A phenylalanine sits on a short helix of the anti-sigma B factor antagonist from Solidesulfovibrio carbinolicus, offering its aromatic ring to a binding partner. Around it lie leucines and valines, bordered by serines and arginines. The structures and binding effects described here all came from computation, and none was measured.

The target sequence: MNNTNTAVTIALTGDITHANSSQWHERLLAALHDVKGLVVDAADLRMLSSAGLRMLLLLHRTAASRGQLLALASLPAAARDVMSVTGFLQHFAVYDNVEEAQKVLQAQP

The starting design, a helical minibinder of 76 residues: SEEDEEEFFEIYEKYEKIYAKAIRAIKKNDKGKIKKLKKPLIKVSKDLAKARKRFGLKDNAEEFDEYMKAYIRQID

In silico complex, binder last:
């Protein structure tokens, strides 16, 4: 279905809160349309609330249902820790940086 | 289930609100408020751990419990 060689990157930045998580969800979903996959660049992510975590889980489920690839890159230690202890991290392909994530996603058939 | 997921995130949001109050109290050196918030934070942390288990995530219960305790220790 969307097996182009395009894997787009979108930066997830700042505080991801209850107030803005729906806007982020819509933006990231739009980026998933008709592409092989999405790299979420979290280098400038300051805070990931429970709403942000839920949003990422929903995005993962959508990507999986469409056969699209989803990767998280450059997760700050605090966000990675929260995702790890809640059991959510294991659902995501996580990379140290965007370049590594893009290489892996683009290498997929 | 969707109900268990919704319950988990609802409780998690409550935990976040209580923890934020504790951090503000620490910044103000408000020892009375810090002491008042400790018991509610422990309660909601336990509720969150139970809700996580019902949600059906991989069993990280022991790691999750230690993570929550570490946050509570920061209040002291």
């Amino acid at each position: 279905m969307n097996n182009t060689n395009t894997a787009v990157t979108i930066a997830l930045t700042g505080d991801i809160t209850h107030a803005n998580s729906s806007q982020w969800h819509e933006r990231l979903l739009a980026a998933l349309h008709d592409v092989k996959g999405l790299v979420v660049d979290a280098a400038d992510l300051r805070m990931l609330s429970s709403a942000g975590l839920r949003m990422l889980l929903l995005l993962h489920r959508t990507a999986a249902s469409r056969g699209q690839l989803l990767a998280l890159a450059s997760l700050p230690a605090a966000a990675r820790d929260v995702m790890s202890v809640t059991g959510f991290l294991q659902h995501f392909a996580v990379y140290d940086n965007v370049e590594e994530a893009q290489k892996v996603l683009q290498a997929q058939p | 289930s969707e109900e268990d997921e919704e319950e988990f995130f609802e409780i998690y949001e409550k935990y976040e609100k209580i923890y934020a109050k504790a951090i503000r109290a620490i910044k103000k050196n408000d020892k009375g408020k810090i002491k008042k918030l400790k018991k509610p934070l422990i309660k909601v942390s336990k509720d969150l751990a139970k809700a996580r288990k019902r949600f059906g995530l991989k069993d990280n219960a022991e790691e999750f419990d230690e993570y929550m305790k570490a946050y509570i220790r920061q209040i002291d």

That phenylalanine was the target's Phe88, and in the starting model the binder's Phe8, Phe9, Phe55 and Leu57 gathered around it. Along the binder's first helix, Glu5 formed salt bridges with the target's Arg54 and Arg61, while Tyr12 and Glu16 met the target's Ser50. The third helix rested against the target's Val85. Each mutant was made from the best binder so far, the current lead, and compared with it.

Tyr12→Gly weakened predicted binding. The tyrosine had rested against the target's Ser50 and Leu53, and the mutant could not be placed with confidence. Glycine removes the whole ring and also makes a helix floppier, so either effect could have contributed.

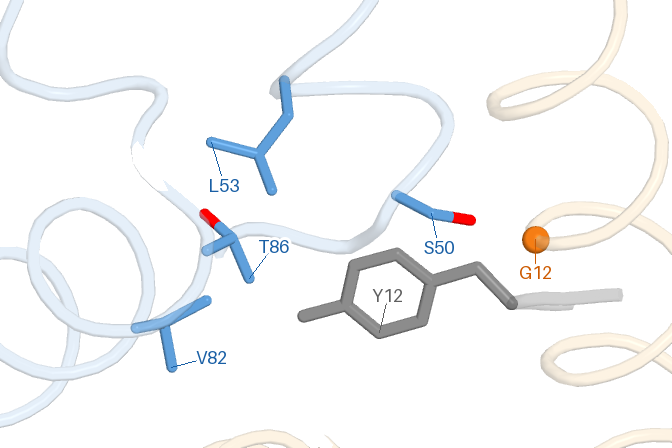
Tyr12→Gly near the target's Ser50 and Leu53, with the old side chain in gray, the new in orange and target residues in blue. Each close-up shows one of several predicted models, with close polar atoms joined by dashes; only those that persist from model to model count as bonds in the text.

Glu13→Ile + Ala20→Glu + Asn29→Gly left predicted binding about the same. Glu13 had only grazed the target's His18 and Ser50, whereas isoleucine settled against His18. The other two positions made no lasting contact. Elsewhere, the binder's Glu5 lost its salt bridge to the target's Arg54.

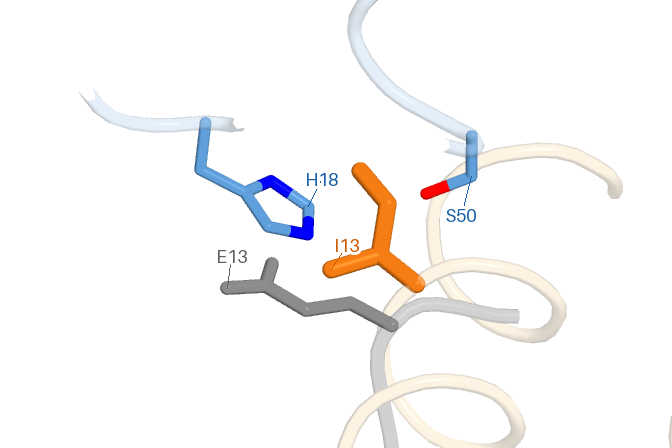
Glu13→Ile beside the target's His18 and Ser50.

With Glu13→Ile + Glu16→Asp + Asn60→Lys, predicted binding was weaker, and no reliable pose emerged. Glu16 had hydrogen-bonded to the target's Ser50, including its backbone, and Asn60 to the backbone of the target's Ser84. Such bonds depend on reach and angle, so the shorter aspartate and longer lysine were both plausible culprits.

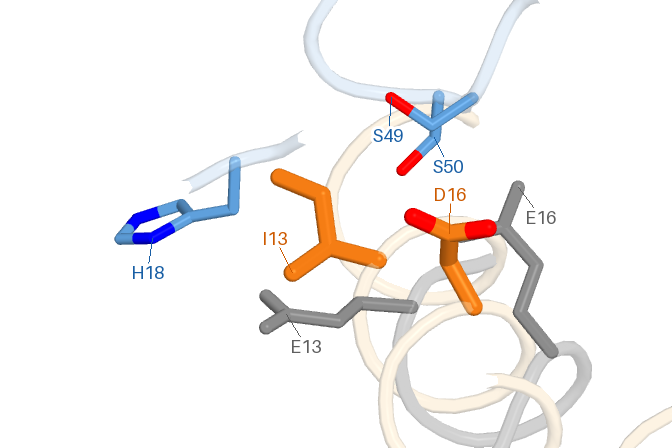
Glu16→Asp + Glu13→Ile near the target's His18, Ser49 and Ser50.

Lys69→Gln strengthened predicted binding, and this mutant became the current lead. The mutation removed a positive charge from the third helix, but neither side chain touched the target consistently, so the contacts did not explain the gain.

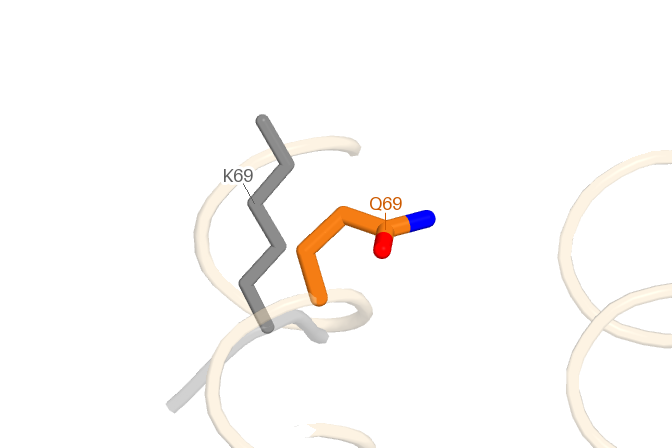
Lys69→Gln, with no target residue close enough to be drawn.

Glu5→Asp + Glu6→Arg + Arg52→Met gave much weaker predicted binding and no trustworthy pose. In the current lead, both glutamates paired with the target's Arg54, and Glu5 also reached its Arg61. Shortening one acid and turning the other positive probably suited those arginines poorly. Arg52 had merely brushed the target's Val85, Thr86 and Gly87, though its part could not be separated.

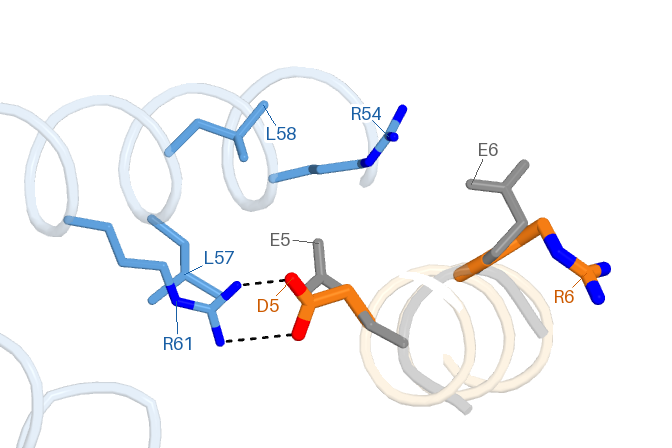
Glu5→Asp + Glu6→Arg near the target's Arg54 and Arg61.

Ala20→Glu + Ala49→Ile + Arg52→Lys made predicted binding much stronger, and all three were carried forward in the current lead. Lys52, on the second helix, lay against the target's Thr86, which arginine had hardly touched. Positions 20 and 49 still made no regular contact. The binder's Glu16 gained a hydrogen bond to the target's His18, while the binder's Leu57 gained packing with the target's Gly87 and a backbone hydrogen bond to its Gln90. The binder seemed to seat more closely, but no single mutation could be credited.

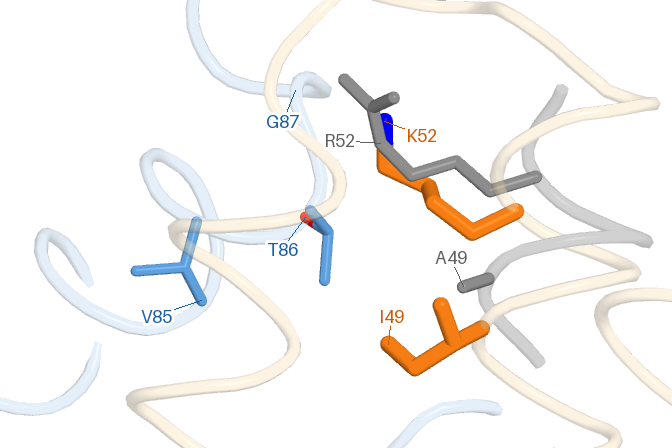
Arg52→Lys + Ala49→Ile near the target's Val85, Thr86 and Gly87.

For Tyr12→Phe + Glu13→Ile + Asp65→Lys, predicted binding was far weaker. Tyr12 had contacted the target's Ser50, Leu53 and Thr86; phenylalanine kept only Ser50 and added Val82. Ile13 met the target's His18 and Ala51, and position 65 stayed clear. The newly gained bonds to the target's His18 and Gln90 disappeared, as did the Arg54 salt bridge. Tyrosine's hydroxyl may have helped position the ring, although this mutant did not isolate it.

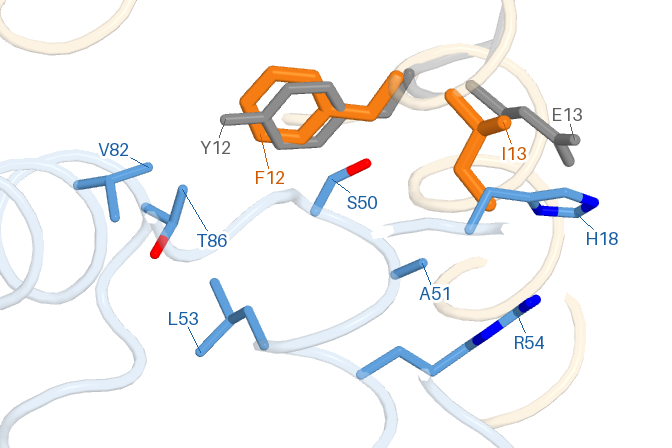
Tyr12→Phe + Glu13→Ile among the target's His18, Ser50, Leu53, Val82 and Thr86.

Tyr12→Gly, now made in the current lead, weakened predicted binding greatly. Glycine barely reached the target's Ser50 and left its Leu53 and Thr86 without the ring. The binder's Glu16 and Asn60 also lost hydrogen bonds to the target's His18 and Ser84, respectively, suggesting that the tyrosine steadied distant parts of the interface.

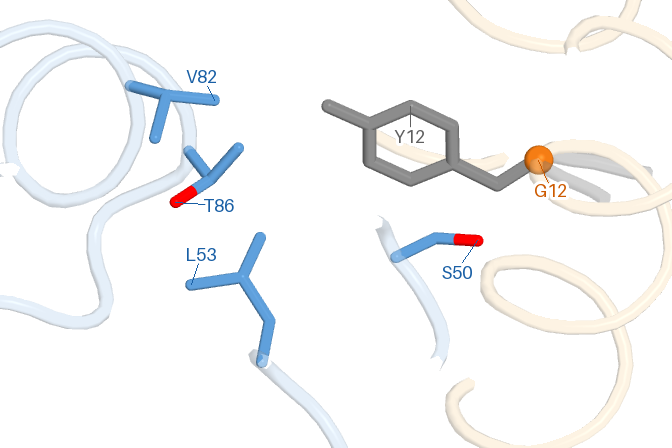
Tyr12→Gly near the target's Ser50, Leu53, Val82 and Thr86.

Glu13→Ile + Glu16→Asp + Pro40→Lys produced no clear change in predicted binding. Aspartate kept the hydrogen bonds to the target's Ser50 but not the one to its His18, which the binder's Lys17 now leaned against. Ile13 lay on the target's Ser50 and Ala51, and position 40 remained outside the interface. Gains and losses may have balanced, and the current lead stayed.

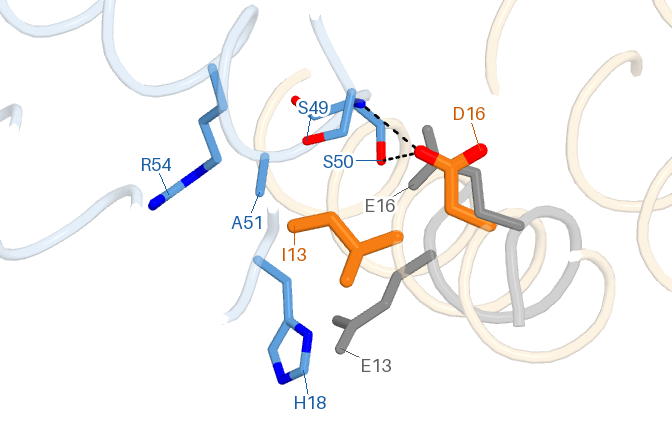
Glu16→Asp + Glu13→Ile near the target's His18, Ser50 and Ala51.

Glu5→Lys + Phe9→Met + Phe55→Ile led to much weaker predicted binding. The binder adopted a different pose, with all three new side chains against the target's Val85. Previously, both phenylalanines had pressed on the target's Phe88, and Glu5 had paired with its arginines. Removing two rings while reversing that charge probably left too little to hold the original orientation.

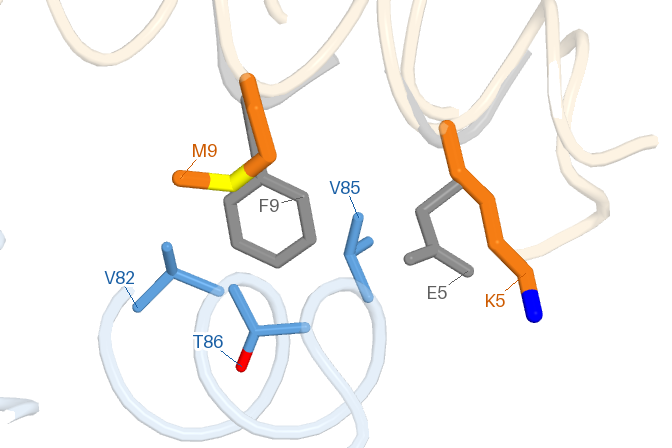
Phe9→Met + Glu5→Lys near the target's Val82, Val85 and Thr86, with the old binder laid onto the new pose.

After Glu13→Pro + Lys52→Glu + Lys58→Glu, predicted binding was far weaker and the binder's placement uncertain. The original side chains had touched the target's His18, Thr86 and Gly87, respectively. Proline lacks the backbone hydrogen that a helix needs and may have distorted the first helix, but the two charge reversals could also have mattered.

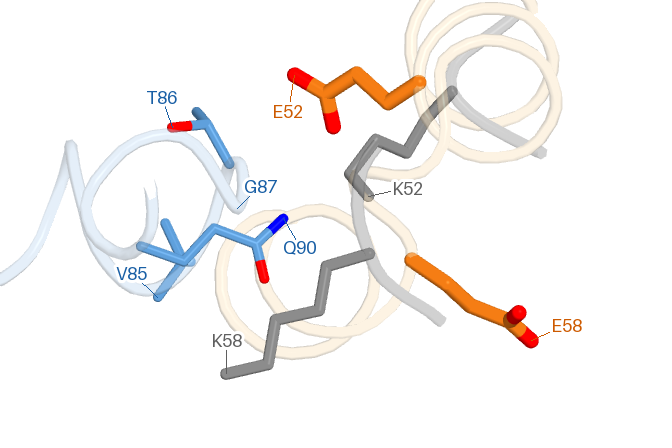
Lys52→Glu + Lys58→Glu near the target's Thr86, Gly87 and Gln90, with the mutant laid onto the earlier pose.

Glu16→Val was enough to make predicted binding much weaker, leaving no dependable pose. Glutamate had packed against the target's Ser49 and Ser50 and hydrogen-bonded to its His18 and Ser50. Valine's short, nonpolar side chain cannot accept hydrogen bonds, so it likely left this polar patch without a partner.

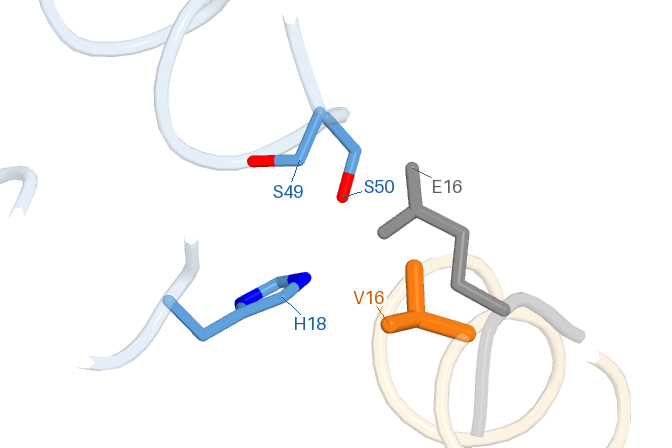
Glu16→Val near the target's His18, Ser49 and Ser50, with the mutant laid onto the earlier pose.

Under Glu6→Tyr + Phe55→Tyr + Lys58→Asn, predicted binding was essentially unchanged. Tyr55 preserved the aromatic contact with the target's Phe88, and Tyr6 only skimmed its Arg54, as glutamate had. Asn58 exchanged packing on the target's Gly87 for glancing contacts. The binder's Glu5 again lost its bridge to the target's Arg54, suggesting that this pairing was dispensable.

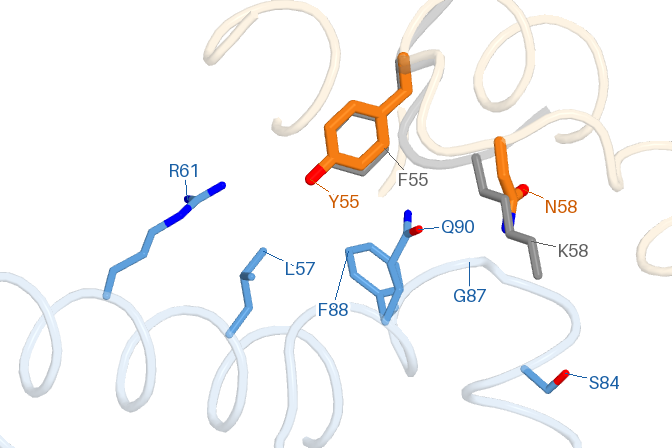
Lys58→Asn + Phe55→Tyr near the target's Gly87, Phe88 and Gln90.

Glu13→Ile on its own gave weaker predicted binding. In the current lead, glutamate sat against the target's His18, which isoleucine only grazed. The binder's Tyr12 also slipped off the target's Leu53 and Thr86, and the Arg54 salt bridge broke. Since isoleucine had been tolerated in some combinations, its cost seemed to depend on the surrounding sequence.

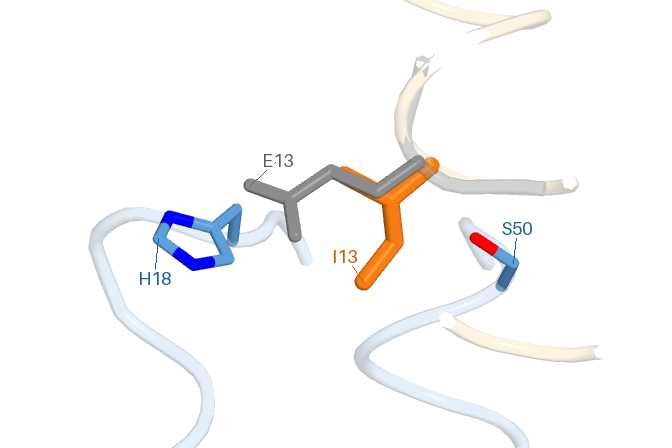
Glu13→Ile next to the target's His18 and Ser50.

Tyr12→His + Glu13→Asp + Asn60→Gln weakened predicted binding sharply, and no pose was convincing. Histidine offered a smaller, more polar ring to the target's Leu53, and aspartate had less reach toward its His18. In the binder's loop, Asn60 had bonded to the backbone of the target's Ser84 and Val85, a geometry that the longer glutamine may have missed.

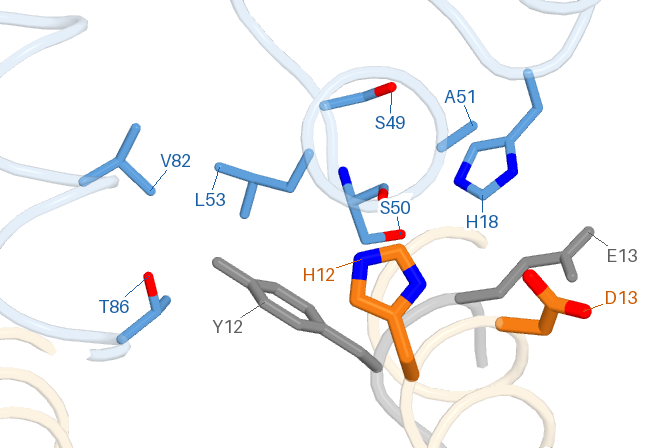
Tyr12→His + Glu13→Asp near the target's His18, Ser50 and Leu53, with the mutant laid onto the earlier pose.

Tyr12→Ile + Glu13→Asp + Asn60→Asp also gave much weaker predicted binding without a settled pose. Isoleucine is hydrophobic but probably too short to span the target's Ser50, Leu53 and Thr86. Aspartate matches asparagine in size but lacks the amide that can donate hydrogen bonds to backbone carbonyls. The blame could not be divided among the three.

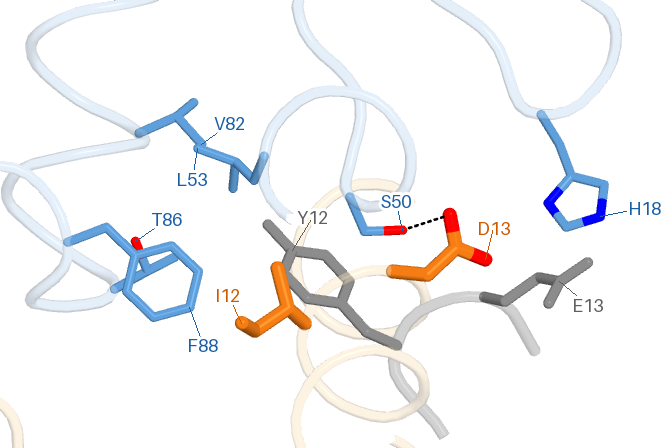
Tyr12→Ile + Glu13→Asp near the target's His18, Ser50, Leu53 and Thr86.

With Glu16→Asp alone, predicted binding was weaker. The shorter acid still bonded to the target's Ser50 but lost the bond to its His18 and the packing on both serines. The binder's Tyr12 also left the target's Leu53. Keeping the carboxylate apparently softened the loss compared with valine. Curiously, this mutation and Glu13→Ile each hurt alone yet had been neutral together alongside Pro40→Lys, so effects did not simply add.

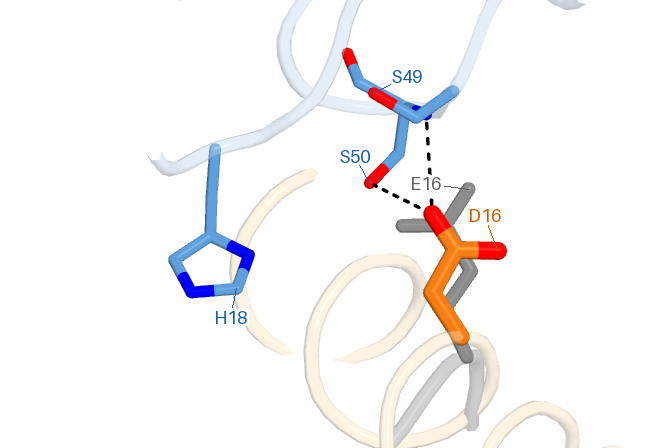
Glu16→Asp beside the target's His18, Ser49 and Ser50.

Glu6→Pro + Glu16→Tyr + Phe64→Tyr yielded far weaker predicted binding and an unresolved pose. A bulky ring replaced the carboxylate serving the target's His18 and Ser50, a likely cause given the valine result. Proline could also have disturbed the first helix, and Tyr64 added a hydroxyl where phenylalanine had covered the target's Val85 and Thr86.

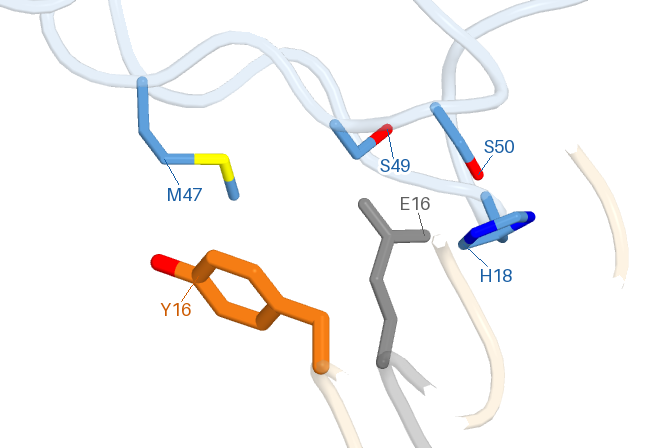
Glu16→Tyr near the target's His18, Ser49 and Ser50, with the mutant laid onto the earlier pose.

Tyr12→Asn made predicted binding much weaker, with no credible placement of the binder. Asparagine is polar but lacks the broad face that tyrosine had laid across the target's Ser50, Leu53 and Thr86. Like glycine, it probably left that surface poorly filled.

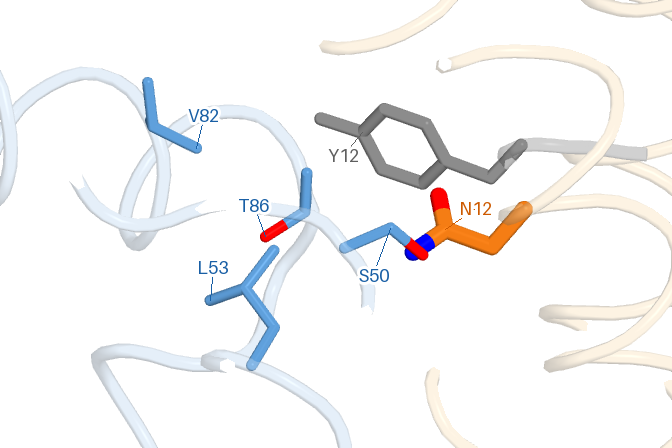
Tyr12→Asn near the target's Ser50, Leu53, Val82 and Thr86.

The best design overall carried Ala20→Glu + Ala49→Ile + Arg52→Lys + Lys69→Gln. Its predicted binding was much stronger than that of the starting design, and its interface was modelled with confidence.

Its sequence: SEEDEEEFFEIYEKYEKIYEKAIRAIKKNDKGKIKKLKKPLIKVSKDLIKAKKRFGLKDNAEEFDEYMQAYIRQID

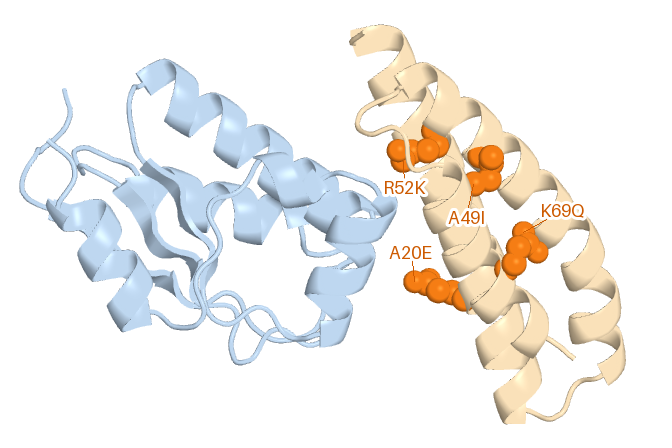
The final complex, with the target in pale blue, the binder in pale orange and side chains that differ from the start as orange spheres.

The predictions most clearly favored two residues on the binder's first helix: tyrosine at position 12, covering the target's Ser50, Leu53 and Thr86, and glutamate at 16, long enough to bond to both its His18 and Ser50. Glutamate was also preferred to isoleucine at 13 when changed alone.

Evidence for the remaining interface came from combined mutations and modelled contacts. It favored aromatic rings at binder positions 9 and 55 against the target's Phe88, with tyrosine tolerated at 55, and an acid at 5 facing the target's arginines. The best design also placed Lys52 on the target's Thr86, Leu57 against its Phe88, Asn60 along the backbone of its Ser84 and Val85, and Phe64 and Tyr67 over its Val85.

The predictions argued against small side chains at binder position 12 and nonpolar or shortened ones at 16. Less conclusively, they disfavored prolines in the first helix and positive charges facing the target's arginines.